Biochemist: Which surface of the target, a DUF5615 domain-containing protein from Saprospirales, does this 73-residue minibinder cover?

The target sequence is MILADENLNFKFVQSLRDEGYPVTTIQDKQLQGISDQMVIEVAQHQSAVVLTEDKDFGELVYAHNLQDTTIIFLRYRKPELEITNKLLLQVVKDYYLKPGKRFITIARGFIRVNEL

The starting binder is SMTVFEKFLTLLFESLVALENRQSFDELDKRFEALKKEFEREKKEGKLSKEEVEKLKEAVRMYRKLREAHRQQ

A model of the two together, with the target as the first chain:
Amino acid sequence: MILADENLNFKFVQSLRDEGYPVTTIQDKQLQGISDQMVIEVAQHQSAVVLTEDKDFGELVYAHNLQDTTIIFLRYRKPELEITNKLLLQVVKDYYLKPGKRFITIARGFIRVNEL
Amino acid sequence: SMTVFEKFLTLLFESLVALENRQSFDELDKRFEALKKEFEREKKEGKLSKEEVEKLKEAVRMYRKLREAHRQQ
Repeated sequence: MILADENLNFKFVQSLRDEGYPVTTIQDKQLQGISDQMVIEVAQHQSAVVLTEDKDFGELVYAHNLQDTTIIFLRYRKPELEITNKLLLQVVKDYYLKPGKRFITIARGFIRVNEL
Repeated sequence: SMTVFEKFLTLLFESLVALENRQSFDELDKRFEALKKEFEREKKEGKLSKEEVEKLKEAVRMYRKLREAHRQQ
């Protein structure tokens, strides 16, 4: 399962679903008053991948992770949407269900993998 | 064996999926009520730390928010 934040560009969600990946989004407005820690624990209990455009959220998930989790953080500008999507699909193909704890940054056409 | 909190985490995750896919909450509601009873029993028996009780209260609140969101679809 991939858990994506609400603010993620829907083209990423659609492209992952088209490749057959199960994607669930977090709806921030529906969860007002619920701590980030609770949302993270729900996500990590059943999800192999957390996909976010919020670096602070991604770092919070990484710090609180008690299990194998891949965090994918996206940083891109609008003209970079297509290259970012290509790299996202490559990263998910390589790391979906792969054991280990890692923080992956996809930024401006580059991939950085930080493993523990 | 799963703790009552871990059972709530599974319920909450399945509720997120059901909300996304516009699926029924009827079975989730039954599991929620059963887990609420298990939570209250373990609390009464002194099996839960103060921190665990607060986490479980938040899990109950989260389910109710997801249920309300589903009702409004």

Structural biologist: It covers a hydrophobic patch formed by target Leu31, Ile34, Met38 and Val42, bordered by polar Arg17, Thr25, Ser35, Glu41 and His45. The binder meets it with helix 1, including positions 5 to 20, and helix 3, including 55 to 69. All structures and binding changes here are a model's predictions for each interface, not measurements.

Biochemist: Taking the starting binder as the current lead, what do the swaps L9S and A59L do?

Structural biologist: Binder Leu9 rests against target Glu41, Val42 and His45, while Ala59 grazes Met38. Predicted affinity falls sharply. No reliable binding mode emerges, perhaps because serine cannot replace leucine's hydrophobic packing.

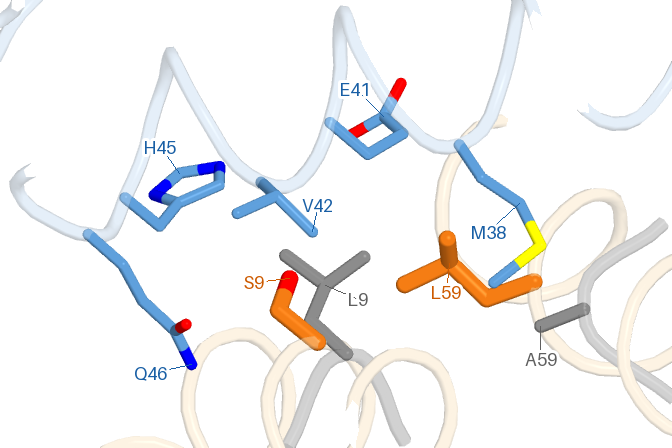
L9S and A59L near target Met38, Glu41, Val42 and His45, with old side chains gray, new ones orange and target residues blue. These views use one predicted model apiece and draw its polar contacts as dashes; the text follows the consensus of the predictions, so the two can differ.

Biochemist: What about F13K with A59K?

Structural biologist: Binder Phe13 covers target Met1, Val42 and Gln46, and Ala59 lies by Met38. The pair is predicted to be very damaging, leaving the binder's placement uncertain. Either lysine might bring charge too near nonpolar surface.

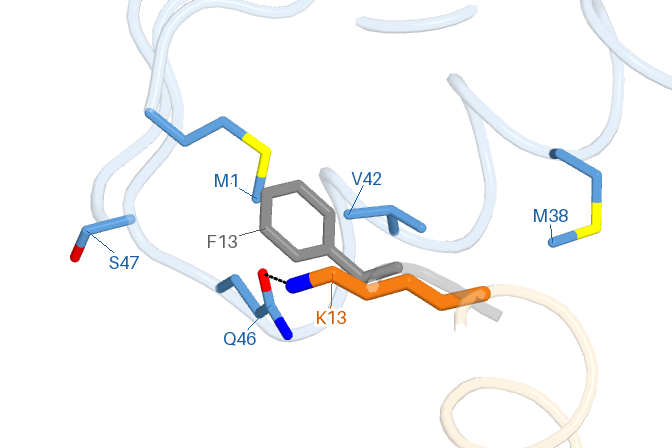
F13K beside target Met1, Val42 and Gln46.

Biochemist: And E6S, E20L and A69Y?

Structural biologist: Binder Glu20 forms a salt bridge with target Arg17 and hydrogen-bonds to Thr25; Glu6 meets His45, and Ala69 meets Gln30. Predicted binding is greatly reduced, with no convincing complex. Leucine cannot make Glu20's polar interactions, which may contribute.

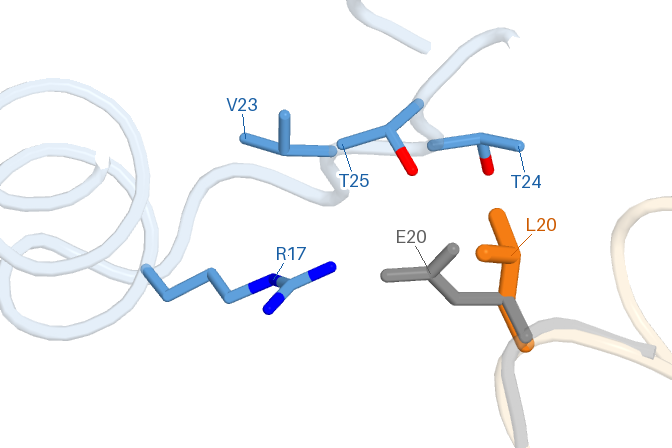
E20L overlaid on the earlier pose, near target Arg17 and Thr25.

Biochemist: Suppose the swaps are L12I, E20H and K55T?

Structural biologist: Binder Leu12 touches target Val42, Glu20 pairs with Arg17, and Lys55 skims Met38 and Glu41. This mutant is predicted to bind far more weakly. Its geometry is unclear, but histidine probably cannot sustain the salt bridge.

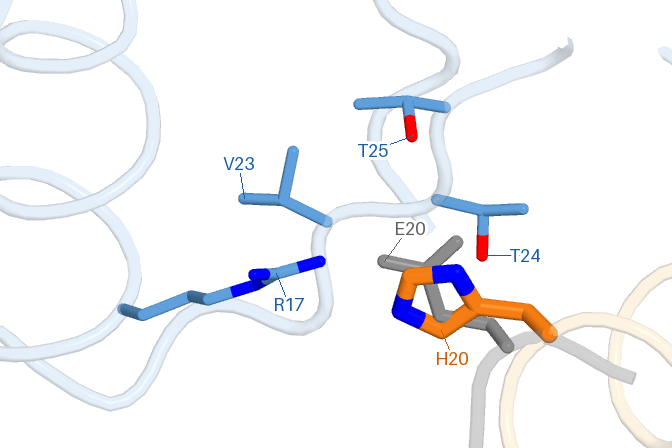
E20H with target Arg17, Thr24 and Thr25.

Biochemist: How do K55N and E58W fare?

Structural biologist: Binder Lys55 is peripheral, whereas Glu58 lies against target Ile34 and Met38 and hydrogen-bonds to Ser35's backbone and side chain. Predicted affinity falls steeply, and no dependable arrangement appears. Tryptophan plausibly adds bulk while sacrificing those bonds.

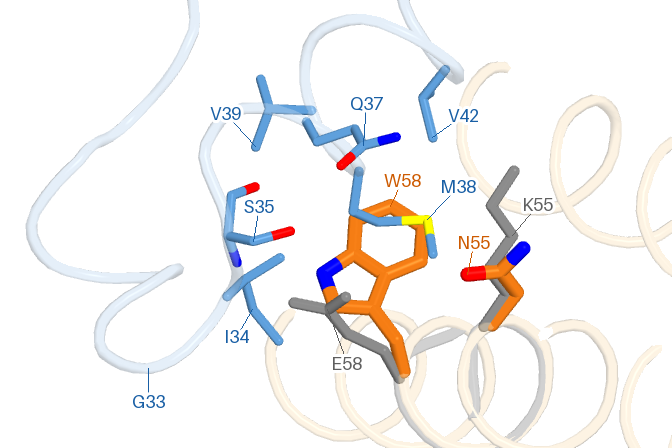
E58W and K55N overlaid on the earlier pose, near target Ile34, Ser35 and Met38.

Biochemist: What happens with F13L and L19E?

Structural biologist: Binder Phe13 sits over target Met1, Val42 and Gln46; Leu19 just reaches Gln30. The swaps are expected to reduce affinity greatly. Without a trustworthy model of the complex, neither can be singled out.

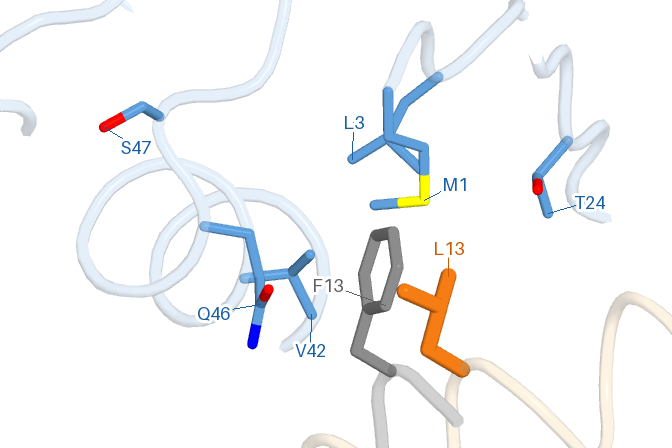
F13L near target Met1, Leu3, Val42 and Gln46.

Biochemist: And E6Q with L66F?

Structural biologist: Binder Glu6 contacts target His45, and Leu66 contacts Leu31. Predicted binding is reduced. Gln6 adds a backbone hydrogen bond to His45 and Phe66 also reaches Gln30, but binder Met62 loses Leu31, suggesting that the ring disturbs neighbouring packing.

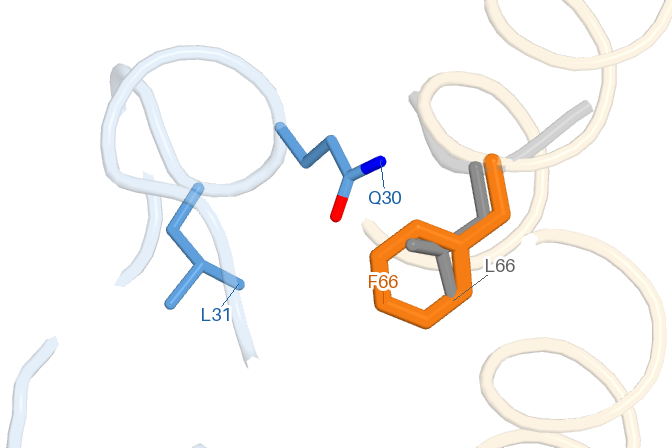
L66F beside target Gln30 and Leu31.

Biochemist: What of L12K, F13V and L19M?

Structural biologist: Binder Leu12 and Phe13 share target Val42, while Leu19 brushes Gln30. The combination is predicted to be severely damaging, with no settled placement. Burying lysine beside Val42 is one possible cost.

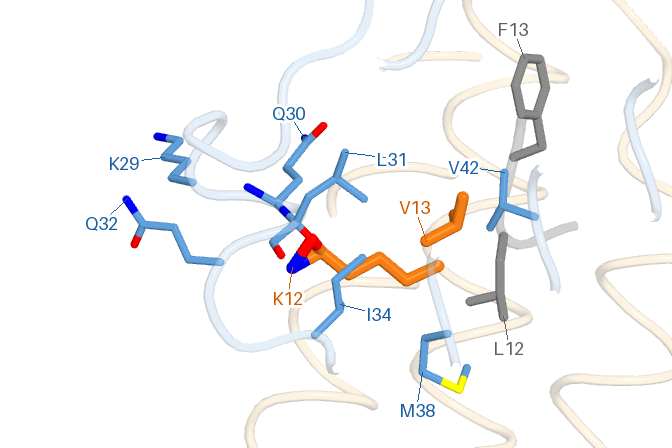
F13V and L12K with target Leu31, Ile34, Met38 and Val42.

Biochemist: How about L16Q and K65R?

Structural biologist: Binder Leu16 lightly touches target Thr24 and Val42. Lys65 lies along Leu31 and Ile34 and hydrogen-bonds to Gln32's backbone. Predicted affinity falls a long way. The binding mode is uncertain, though glutamine may be too polar for its surroundings.

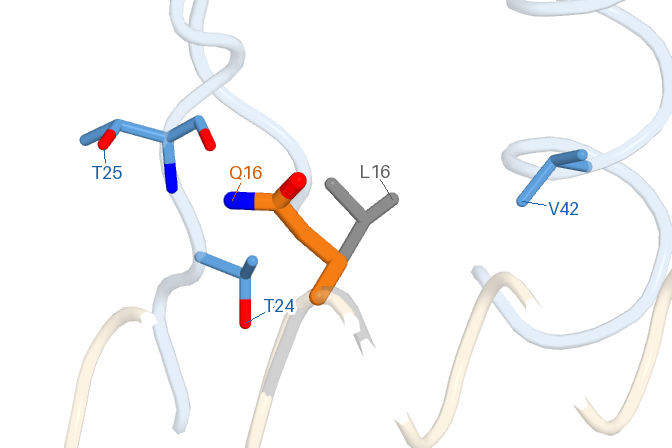
L16Q overlaid on the earlier pose, near target Thr24, Thr25 and Val42.

Biochemist: What do F13G, L19I and K65Y do?

Structural biologist: They replace the binder's ring over target Val42, its glancing contact with Gln30 and its lysine bonded to Gln32. Predicted binding is essentially unchanged, so the starting binder remains the current lead. Gly13 hardly reaches the target, Ile19 makes no lasting contact, and Tyr65 leans on Gln32 and Ile34. Binder Leu16 gains packing against Thr24 while Leu66 loses Leu31. These contacts don't readily explain why losing the ring is tolerated.

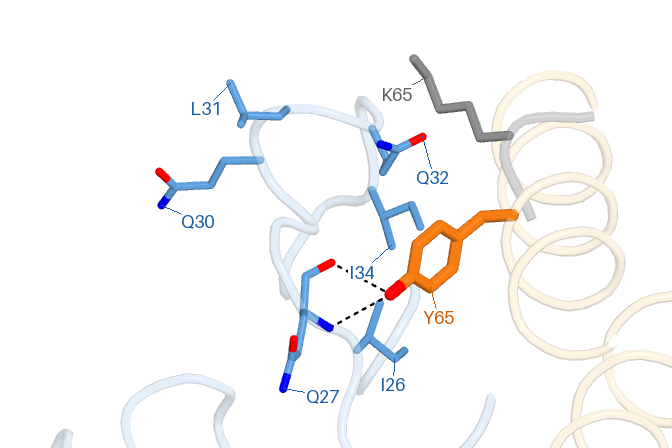
K65Y near target Leu31, Gln32 and Ile34.

Biochemist: And F5Y, F13W and E20D?

Structural biologist: Binder Phe5 rests on target Met38 and Glu41, Phe13 on Met1, Val42 and Gln46, and Glu20 links Arg17 and Thr25. Predicted affinity rises, and this mutant becomes the current lead. Those contacts persist, while Tyr5 adds a hydrogen bond to Glu41 and Trp13 extends to Leu3 and Ala43. Asp20 adds Thr24 packing and a bond to Thr25's backbone, and binder Met62 picks up Met38. Broader packing and extra hydrogen bonds could both help, but no swap is isolated.

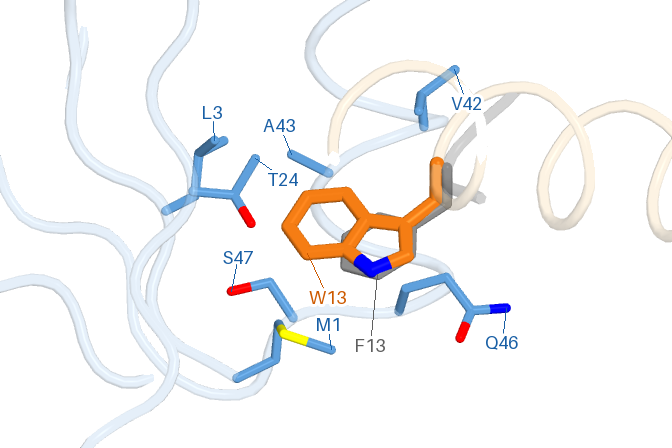
F13W among target Met1, Leu3, Val42, Ala43 and Gln46.

Biochemist: From that lead, what about L9D and E58D?

Structural biologist: Binder Leu9 covers target Glu41, Val42 and His45; Glu58 bonds to Ser35. Predicted binding is drastically reduced, without a credible complex. Asp9 may repel Glu41, and Asp58 may fall short of Ser35.

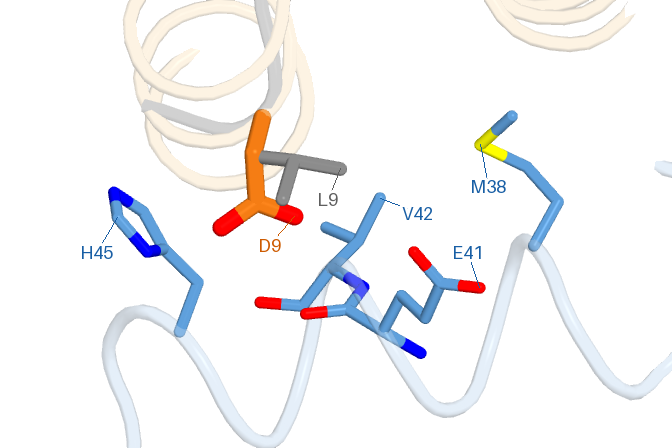
L9D overlaid on the earlier pose, near target Glu41, Val42 and His45.

Biochemist: And E58V with K65L?

Structural biologist: Binder Glu58 and Lys65 hydrogen-bond to the target loop at Ser35 and Gln32. The mutant is predicted to bind more weakly. Val58 keeps Met38, Leu65 keeps Leu31 and Ile34, and binder Arg61 gains Ile34, but packing apparently cannot make up for the lost bonds.

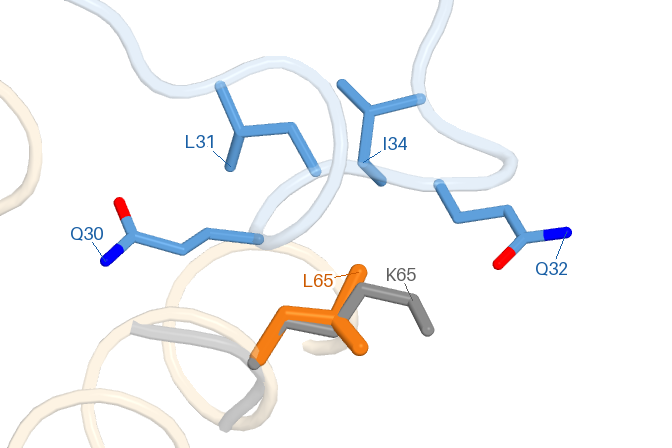
K65L beside target Leu31, Gln32 and Ile34.

Biochemist: What follows from E6I, L12F and L66A?

Structural biologist: Binder Glu6, Leu12 and Leu66 meet target His45, Val42 and Leu31, respectively. Predicted affinity falls heavily. With no reliable placement, crowding by Phe12 and a gap at Ala66 are only possibilities.

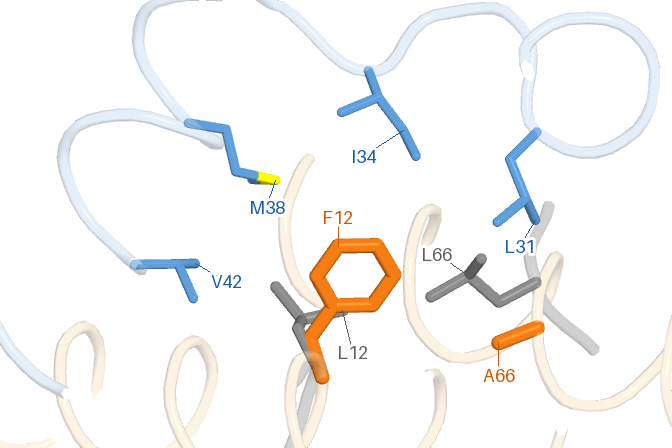
L12F and L66A near target Leu31 and Val42.

Biochemist: How do Y5W and A59M compare?

Structural biologist: Binder Tyr5 and Ala59 both touch target Met38, and Tyr5 bonds to Glu41. The pair is predicted to be highly damaging. Trp5 still touches Glu41 but loses the bond and Met38. Met59 contacts Met38, while binder Met62 loses it and Glu6 loses its backbone bond to His45. Two larger residues may overfill this region.

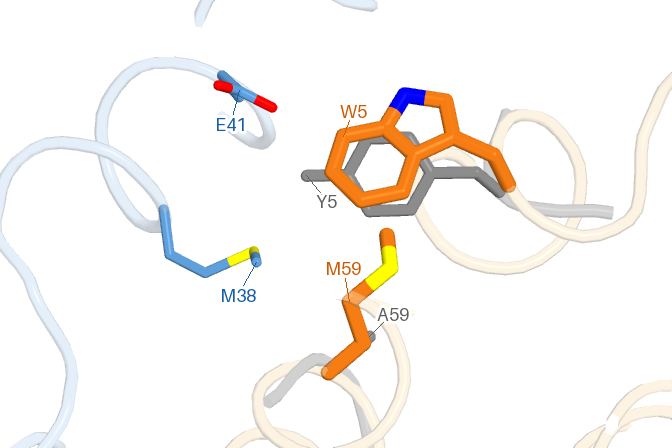
Y5W and A59M beside target Met38 and Glu41.

Biochemist: What about L16I and K57E?

Structural biologist: Binder Leu16 grazes target Thr24 and Val42; Lys57 has no consistent partner on the target. The swaps are expected to enhance affinity, and both join the current lead. Ile16 settles against Ile26, and binder Asp20 gains packing with Thr25. The branched side chain may fit this strand better, although Glu57, still without steady contact, could act indirectly.

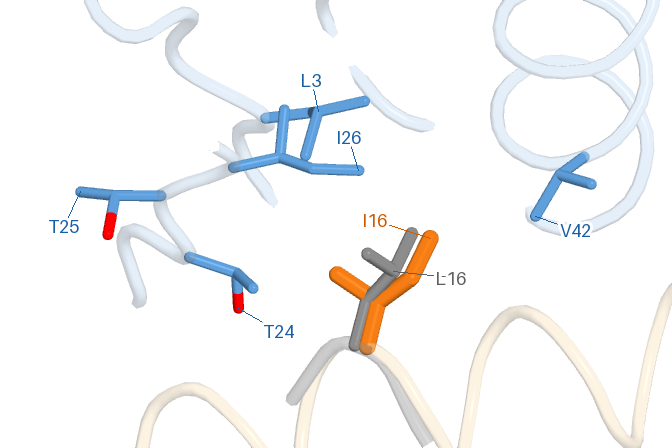
L16I near target Thr24, Ile26 and Val42.

Biochemist: And D20E, K55L and K65R?

Structural biologist: Binder Asp20 engages target Arg17, Thr24 and Thr25, Lys55 now forms a salt bridge with Glu41, and Lys65 spans Leu31, Gln32 and Ile34. Predicted binding is much reduced. Glu20 keeps Arg17 and Thr24 but holds Thr25 only by its backbone, Leu55 loses the bridge, and Arg65 loses Leu31. These losses probably add up.

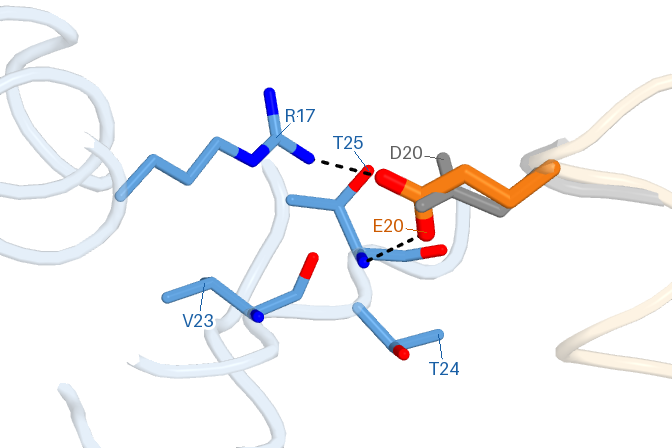
D20E with target Arg17, Thr24 and Thr25.

Biochemist: What if E58V comes with K65W?

Structural biologist: Binder Glu58 holds target Ser35, and Lys65 holds Gln32's backbone. This mutant is predicted to bind much more weakly. Val58 touches Met38 and Trp65 touches Gln32 and Ile34, but the hydrogen bonds vanish. Binder Met62 also loses Leu31 and Val42, perhaps because helix 3 shifts.

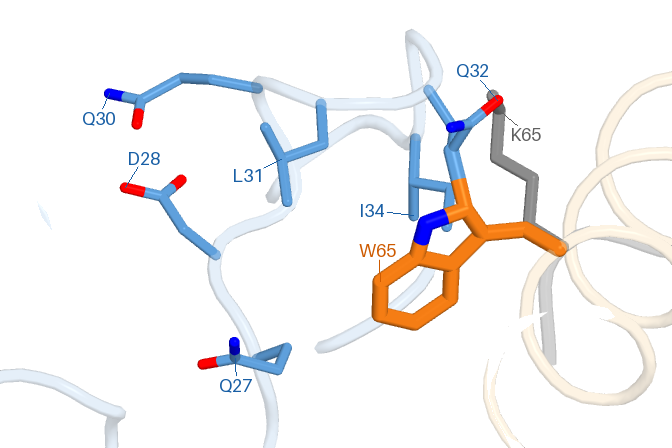
K65W near target Leu31, Gln32 and Ile34.

Biochemist: And I16L with E58A?

Structural biologist: Binder Ile16 contacts target Ile26; Glu58 contacts Ser35 and Met38. Predicted affinity falls sharply. Leu16 retains Ile26, but Ala58 merely brushes Met38, and binder Met62 and Lys65 both lose Leu31. Losing the Ser35 anchor seems the likelier cause.

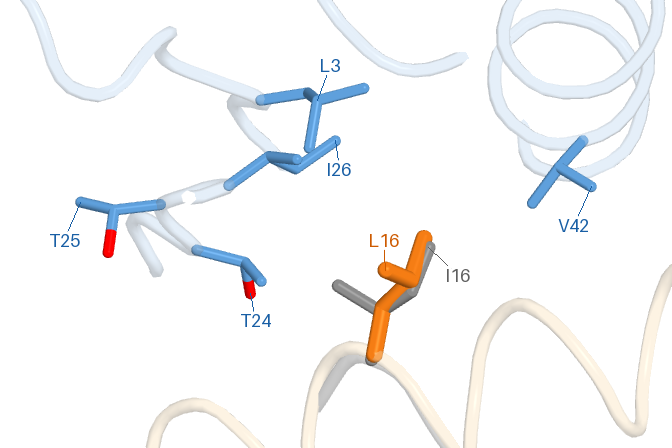
I16L beside target Thr24, Ile26 and Val42.

Biochemist: Which design comes out best overall?

Structural biologist: The one carrying F5Y, F13W, L16I, E20D and K57E, which is predicted to bind far more tightly than the start, with a confidently modelled interface.

Its sequence is SMTVYEKFLTLLWESIVALDNRQSFDELDKRFEALKKEFEREKKEGKLSKEEVEKLEEAVRMYRKLREAHRQQ

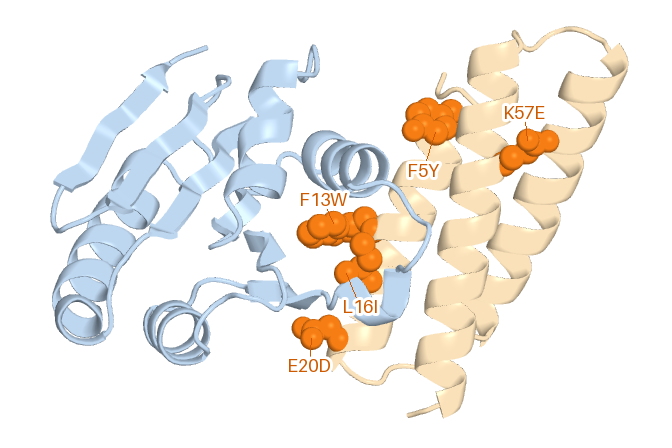
The final complex, with the target pale blue, the binder pale orange and side chains that differ from the start as orange spheres.

Biochemist: So what does this target want from a binder?

Structural biologist: The predictions favor a hydrophobic centre with polar anchors around it, though the grouped swaps leave individual contributions uncertain. Binder Leu9, Leu12, Trp13 and Met62 surround target Val42, Ile16 meets Ile26, and Leu66 meets Leu31. Tryptophan gives broad coverage at position 13, although glycine is tolerated there in one combination.

At the rim, they favor a short acid at binder position 20 for target Arg17 and Thr25, Tyr5 and Lys55 for Glu41, and Glu6 and Thr10 beside His45. Along the target loop, they favor glutamate at 58 for Ser35 and lysine at 65 for Gln32's backbone, with tyrosine at 65 tolerated in one mutant. They argue against polar or charged residues at 9, 12 and 16, extra bulk at 5 and 59 together, and trading the rim's hydrogen bonds for hydrophobic contact alone.